# Reviewing a minibinder against the strands of PaaI

A phenylalanine on a β-strand offered its aromatic ring to the binder at this site on PaaI, a bacterial hydroxyphenylacetyl-CoA thioesterase. The binder was a helical design of 75 residues. The structures and outcomes described here were all predicted by computation, and none was measured.

Target sequence: MSEKEALRIAEFMRQHDQVAVWLGVEILEVRPGYARLAMTVREDMLNAAGVCQGGVTFSLADFAFAVAANSHGRVALAVSAQIYYPSAARLGDRLVAEAREINLTEKAGIYEVEVRREEGPLVAFFTGQVVRRPDSFPLP

Starting binder: MTAKELAEEFERQYERLRDLLRKATDPAVKQQLLRALIQAKAGAVKAQQVVDNDPEILAQLEEIYRKLSELIAKQ

Modelled complex:
């Protein structure tokens, strides 16, 4: 799978995933098995304590994971994920999610995602597993 | 160990666990190693945040480090 094809899949996902649209995801870099994405924390993303809601951060990491996992051109479906939140993000913070493939086999993939404030600390660390279907990713 | 030394030890465990995950084939082993990977990352981050080598916090982190070392040794 070429970088051009991986990016085409990522852009299709960014445009058609309603959660990604709501997050305001920007694609920074995509390669097979790798994704680097950004978003900016908005007021409607804050929890009662005034910091970015953990589910918003999870959604960014999950989307980066999905982009990296589907970047090989085959449908990849998440089957498990875990997340650790070492620090909070605040209103106006630019968050960068970097998804990296750890392991890939015919039927499965393992990924890690670091979410950091731009030039700042780790906000979340995510790991996830996918099952890979034989089906090609549905691009028009 | 000091907080700084412990953070460095957790980073070494993290790298070792990533290497083990790159080679793992058994689904149950993969799940176990993934849980351990998060624990090593968390250990490193928490150790970096320890103030004045607080002995209660260091003792908690050292127990986690020891358990991860046992897991890695069994691989």
């Amino acid at each position: 799978m070429s970088e051009k094809e991986a990016l085409r899949i990522a852009e299709f996902m960014r445009q058609h995933d309603q959660v990604a649209v709501w997050l305001g995801v920007e694609i920074l870099e995509v390669r097979p098995g790798y994704a680097r994405l950004a978003m900016t924390v908005r007021e409607d993303m804050l929890n009662a304590a005034g910091v970015c809601q953990g589910g918003v951060t999870f959604s960014l990491a999950d989307f980066a994971f999905a982009v990296a996992a589907n970047s090989h051109g085959r449908v990849a479906l998440a089957v498990s994920a875990q997340i650790y939140y070492p620090s909070a993000a605040r209103l106006g913070d630019r968050l960068v999610a970097e998804a990296r493939e750890i392991n890939l086999t015919e039927k499965a993939g393992i990924y890690e995602v670091e979410v950091r404030r731009e030039e700042g600390p780790l906000v979340a660390f995510f790991t996830g597993q996918v099952v890979r279907r034989p089906d090609s990713f549905p691009l028009p | 160990m000091t907080a700084k030394e412990l953070a460095e030890e957790f980073e070494r465990q993290y790298e070792r666990l990533r290497d083990l995950l790159r080679k793992a084939t058994d689904p149950a082993v993969k799940q176990q190693l993934l849980r351990a990977l998060i624990q090593a990352k968390a250990g490193a981050v928490k150790a970096q945040q320890v103030v004045d080598n607080d002995p209660e916090i260091l003792a908690q982190l050292e127990e986690i480090y020891r358990k991860l070392s046992e897991l890695i040794a069994k691989q």

That ring belonged to the target's Phe125, and at the start the binder's Tyr14, Leu37, Ile38 and Lys41 all rested against it. Helices 1 and 2 of the binder formed the interface. Each round mutated the best design so far and was compared with it.

## Round 1: L34K

The binder's Leu34, in helix 2, lay against the target's Ile110, Thr127 and Gln129. Changing it to lysine brought a predicted loss, and the starting design stayed. Lys34 still met Ile110 and Thr127 and formed a hydrogen bond to the target's Ser80, but it left Gln129. New contacts also appeared elsewhere, with the target's Asn103 and Ile110. The cost of placing a charge beside a nonpolar side chain may have outweighed these additions.

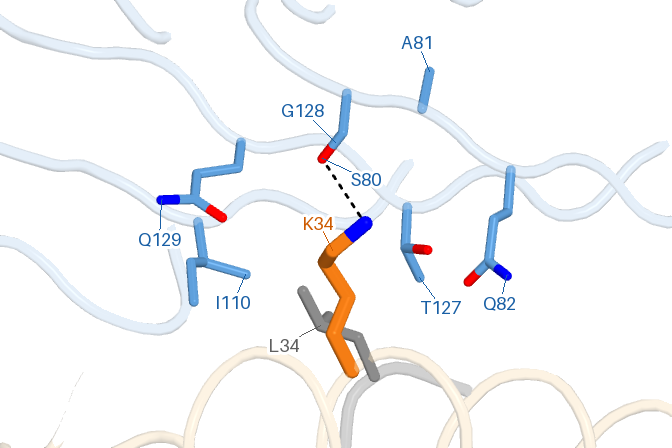
L34K, with the old side chain in gray, the new one in orange and target residues including Ser80, Ile110, Thr127 and Gln129 in blue. Dashes in these pictures mark polar contacts in a single prediction; some don't hold up in repeat predictions, and the text doesn't count them.

## Round 2: A24T

Ala24, in a binder loop, only grazed the target's Asn103. With threonine there, predicted binding was essentially unchanged, and the mutation was not kept. Thr24 made no lasting contact with the target, so its added hydroxyl and methyl groups apparently went unused.

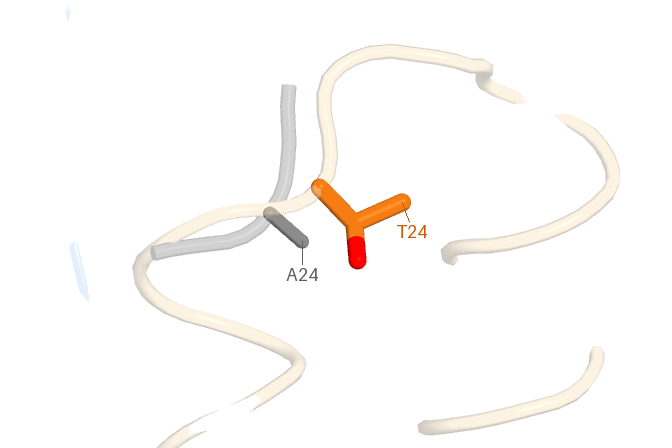
A24T, with no target residue near enough to be drawn.

## Round 3: K41F/A42R

In helix 2, the binder's Lys41 formed a salt bridge with the target's Glu114 and lay along Leu122 and Phe125, while neighboring Ala42 touched the target's Tyr84. The double mutant was predicted to bind more weakly and was dropped. It could not be placed reliably on the target. Losing the salt bridge or crowding Tyr84 with a long, charged arginine could each have contributed.

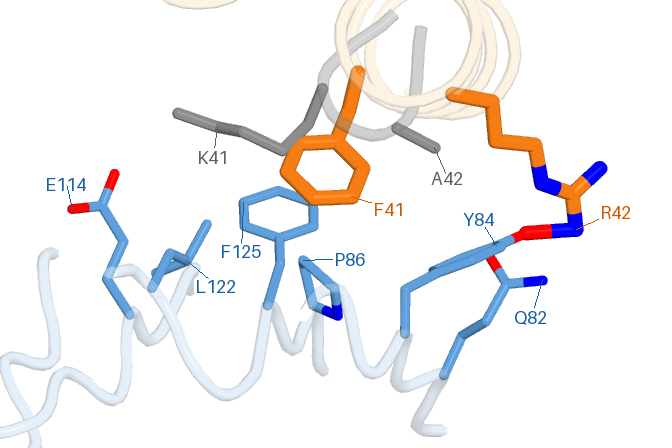
K41F/A42R among target residues including Tyr84, Glu114, Leu122 and Phe125.

## Round 4: L21V/R22F

Leu21, in the binder's first helix, leaned on the target's Ile102, and both it and Arg22 made backbone hydrogen bonds with the target's Asn103. A large predicted loss followed their replacement, so both stayed. No dependable pose emerged. Valine is shorter than leucine and less suited to a helix, which may have disturbed this segment, but its effect could not be separated from that of the phenylalanine.

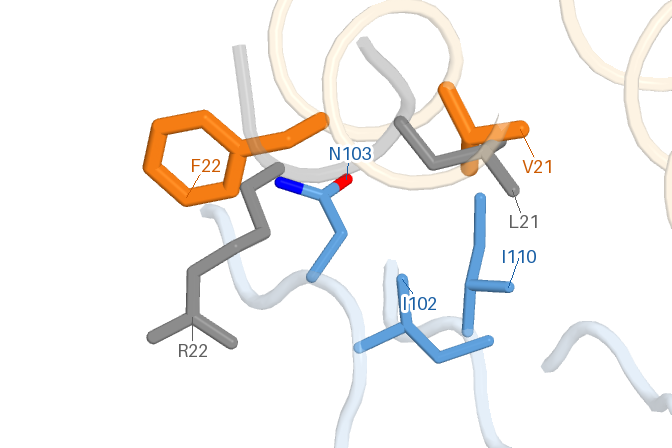
L21V/R22F beside the target's Ile102, Asn103 and Ile110.

## Round 5: R22M/V45K

This pair replaced the binder's Arg22, with its backbone bond to the target's Asn103, and Val45 in helix 2, which brushed the target's Tyr84, Pro86 and Leu122. The variant was predicted to bind far more weakly and was set aside. Its placement was uncertain. Lysine may have been a poor match for those largely nonpolar neighbors, though removing Arg22 could also have mattered.

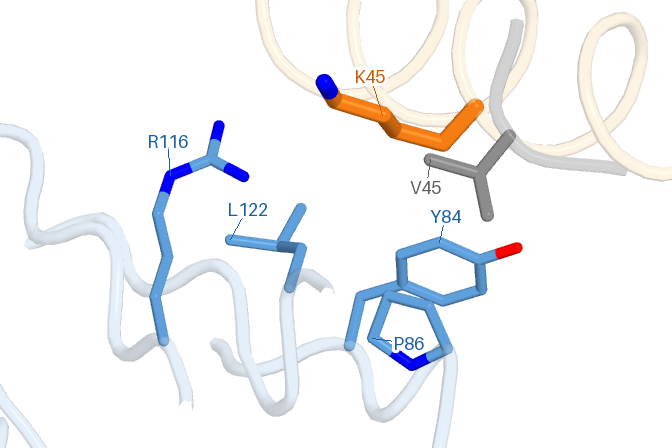
V45K near the target's Tyr84, Pro86, Arg116 and Leu122.

## Round 6: R22Y

Here the binder's Arg22, the backbone partner of the target's Asn103, was changed alone. The result was a predicted loss, and arginine remained. There was no trustworthy pose to inspect. A backbone bond does not obviously require a particular side chain, so the contacts left this outcome unexplained.

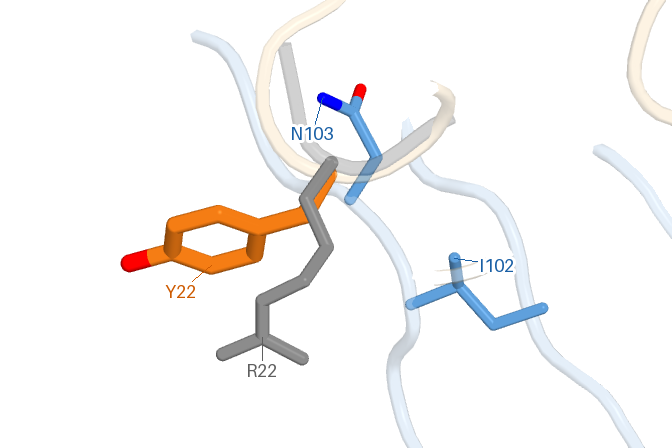
R22Y next to the target's Ile102 and Asn103.

## Round 7: L21S/R35Y

The binder's Leu21 met the target's Ile102 and Asn103, whereas Arg35, in helix 2, scarcely reached the target's Gln82. Mutating them together produced a large predicted loss, and neither change was retained. The modelled complex was unreliable. Small, polar serine probably could not cover Ile102 as leucine had, a reading consistent with round 4, although position 21 was not isolated in either case.

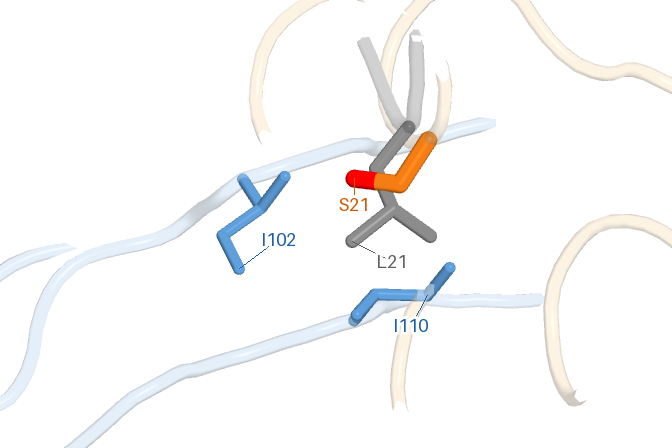
L21S, laid onto the earlier design's pose, with the target's Ile102 and Ile110.

## Round 8: L37F/Q49E

In the binder's second helix, Leu37 rested on the target's Phe125, and Gln49 had no regular partner on the target. This variant was predicted to bind more tightly and became the best design so far, carrying both mutations forward.

Phe37 kept the contact with Phe125 and extended to the target's Ile102, Glu112 and Thr127, while Glu49 only skimmed the target's Pro86. The surrounding interface adjusted. The binder's Leu21 reached the target's Ile110, Ala24 gained a backbone hydrogen bond with the target's Asn103, and Arg18 came near the like charge of the target's Arg100. The binder's Ile38 and Lys41 gave up packing against Phe125 and Leu122, respectively. The broad ring probably filled the space over the strands more completely than leucine, though a contribution from Glu49 could not be excluded.

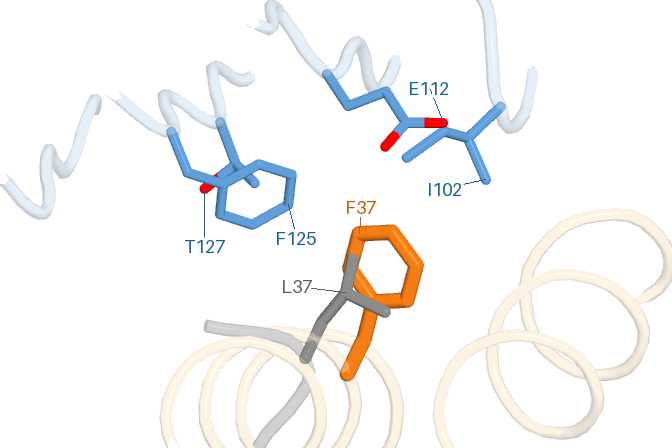
L37F with the target's Ile102, Glu112, Phe125 and Thr127.

## Round 9: K30I/K41L

Two lysines in the binder's second helix became nonpolar. Lys30 had lain against the target's Ile110, and Lys41 had paired with the target's Glu114 while touching Phe125 and sitting near Arg116. Predicted binding fell sharply, and the round 8 design stood.

Leu41 kept the Phe125 contact but could form no salt bridge, and Ile30 made only glancing contact with the target's Asn103, Thr105 and Ile110. The binder also lost Arg22's backbone bond to Asn103 and Leu34's packing against the target's Thr127. The missing salt bridge was a plausible cause, as in round 3, but both rounds included a second mutation.

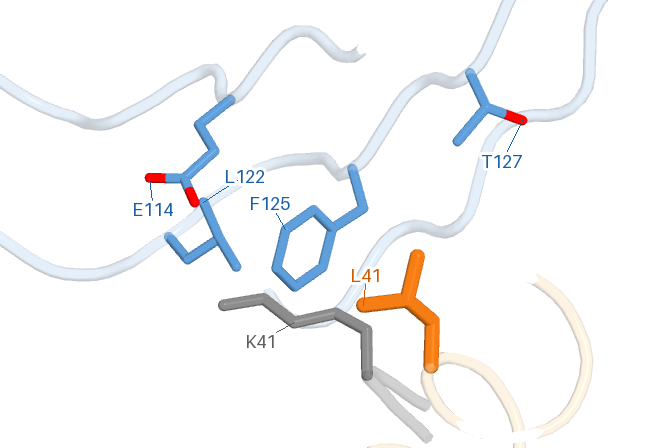
K41L with the target's Glu114, Leu122, Phe125 and Thr127.

## Round 10: Y14L/R18N

From helix 1, the binder held the target's Glu112 through a hydrogen bond from Tyr14 and a salt bridge from Arg18. Tyr14 also touched the target's Phe125, and Arg18 lay near its Arg100. Replacing both gave a large predicted loss, and the variant was discarded. No convincing pose was found. Leucine lacks a hydroxyl and asparagine is short and neutral, so Glu112 probably lost both partners.

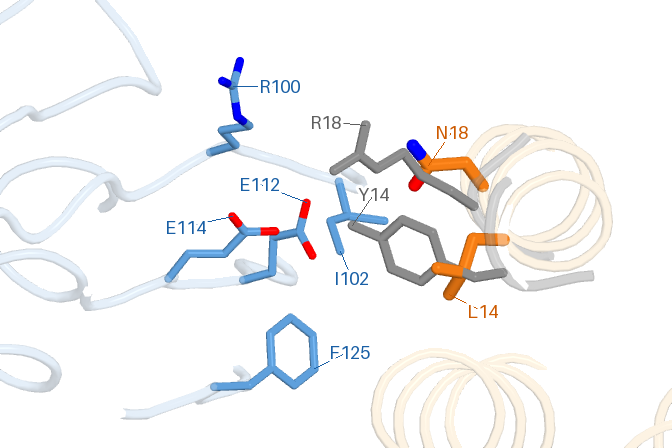
Y14L/R18N around target residues including Arg100, Glu112 and Phe125.

## Round 11: Q48E

Gln48, in the binder's second helix, had no persistent contact with the target. Glutamate brought neither a predicted gain nor a loss and was not adopted. It too stayed clear of the target, which likely explained why the added charge mattered little.

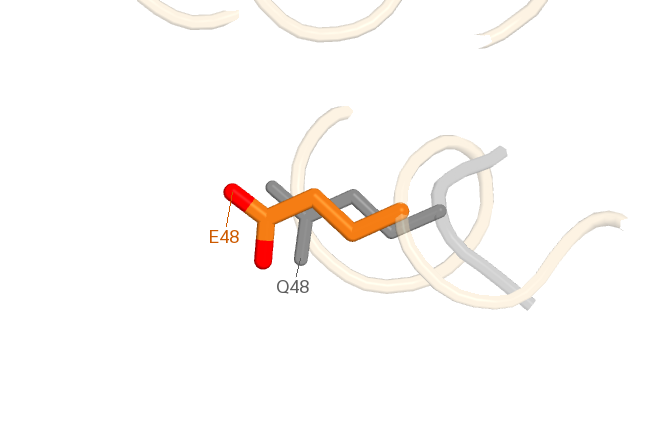
Q48E, with no target residue within drawing distance.

## Round 12: K74Q

The binder's Lys74 sat in helix 3 without engaging the target. The glutamine variant was predicted to bind about equally well, leaving the best design so far unchanged. Gln74 found no partner either, as expected for a position outside the interface.

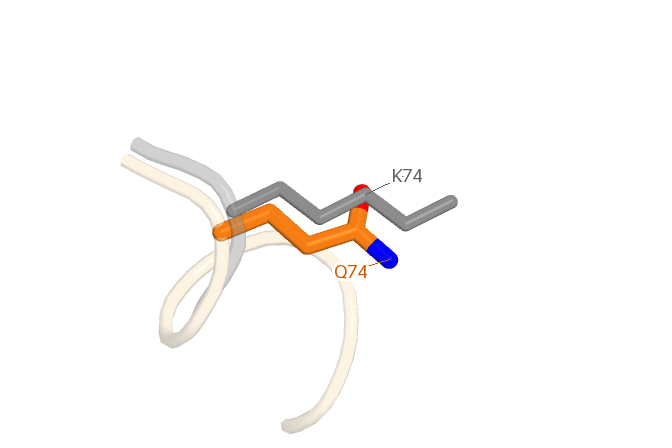
K74Q, with no target residue close enough to appear.

## Round 13: F37V

The binder's Phe37 spanned the target's Ile102, Glu112, Phe125 and Thr127. With valine in its place, the design was predicted to bind far more weakly, so phenylalanine stayed. Val37 reached only Phe125. The binder's Ile38 and Lys41 regained their earlier packing against the target's Phe125 and Leu122, but this apparently could not make up for the ring's coverage. As a single mutation, this showed directly that position 37 mattered to the prediction.

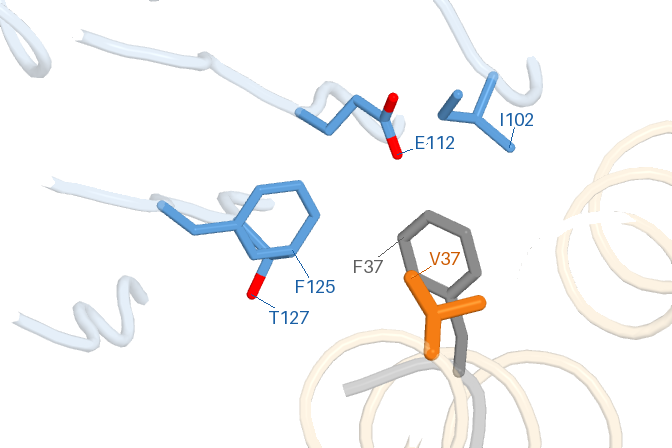
F37V facing the target's Ile102, Glu112, Phe125 and Thr127.

## Round 14: F37N

Asparagine next replaced the same binder ring over the target's Phe125 and its neighbors. The predicted loss was large, and the mutation was rejected. This time the binder had no reliable placement. A small polar amide presumably supplied neither the bulk nor the nonpolar surface that the spot favored.

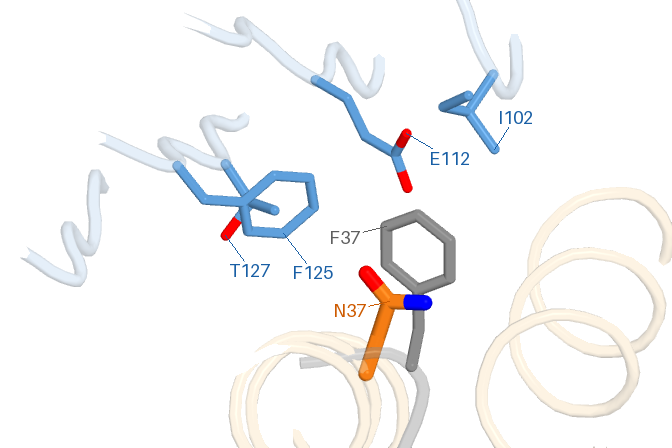
F37N alongside the target's Ile102, Glu112, Phe125 and Thr127.

## Round 15: Y14Q/L34I

The binder's Tyr14 was hydrogen-bonded to the target's Glu112 and touched Phe125, while Leu34 covered the target's Ile110, Thr127 and Gln129. The double mutant was predicted to bind much more weakly and was not carried forward. Its pose was too uncertain to read. Glutamine may have lacked tyrosine's reach and flat surface, or isoleucine's branching near the backbone may have fitted poorly.

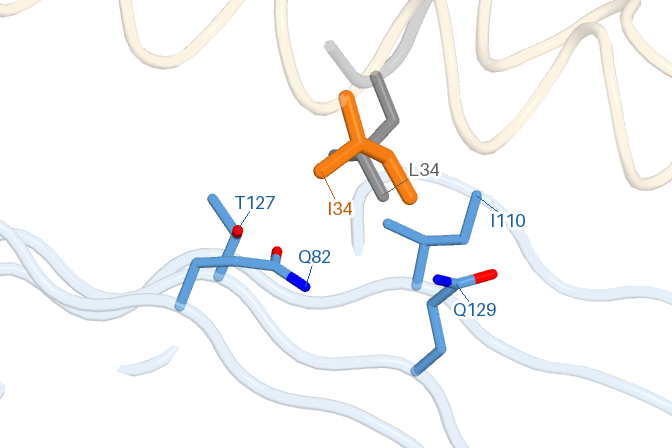
L34I with the target's Gln82, Ile110, Thr127 and Gln129.

## Round 16: A42I

In the best design so far, Ala42 of helix 2 made only faint contact with the target's Tyr84. Isoleucine brought a predicted gain and was kept. Ile42 packed against the tyrosine, suggesting that the larger nonpolar side chain closed a gap that alanine had left.

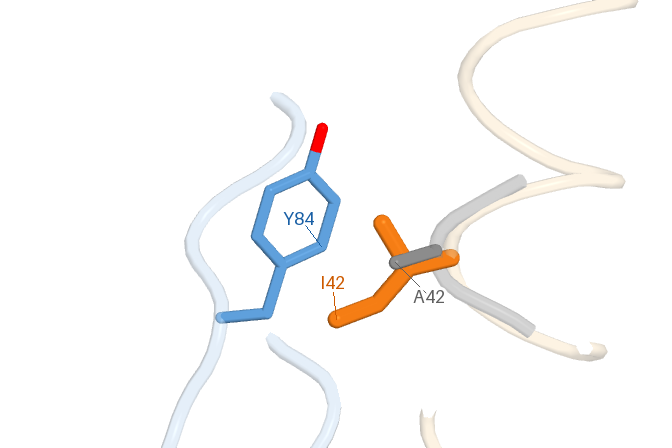
A42I beside the target's Tyr84.

## The resulting design

The best design overall carried L37F/A42I/Q49E. It was predicted to bind far more tightly than the start, and its interface was modelled with confidence. In that model, the binder's Gln31 also formed a hydrogen bond to the target's Gln129, and Val45 settled against the target's Tyr84 and Pro86.

Final binder: MTAKELAEEFERQYERLRDLLRKATDPAVKQQLLRAFIQAKIGAVKAQEVVDNDPEILAQLEEIYRKLSELIAKQ

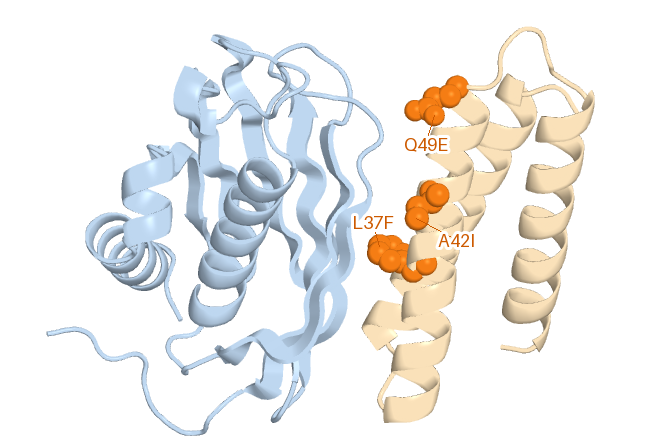
The whole final complex, with the target in pale blue, the binder in pale orange and the side chains that differ from the start as orange spheres.

## What this target wants from a binder

The predictions favored broad nonpolar coverage of the strands by helix 2. The clearest evidence supported phenylalanine at binder position 37, over the target's Phe125, and isoleucine at 42, against its Tyr84. Leucine was preferred to lysine at 34, and arginine to tyrosine at 22.

Paired mutations gave less direct support for keeping the binder's Tyr14 and Arg18 on the target's Glu112, Lys41 on its Glu114, and Leu21 on its Ile102. The predictions disfavored small or polar residues at 37, a positive charge at 34, and variants that removed the partners of the target's glutamates. The substitutions tried at binder positions 24, 48 and 74 made little predicted difference.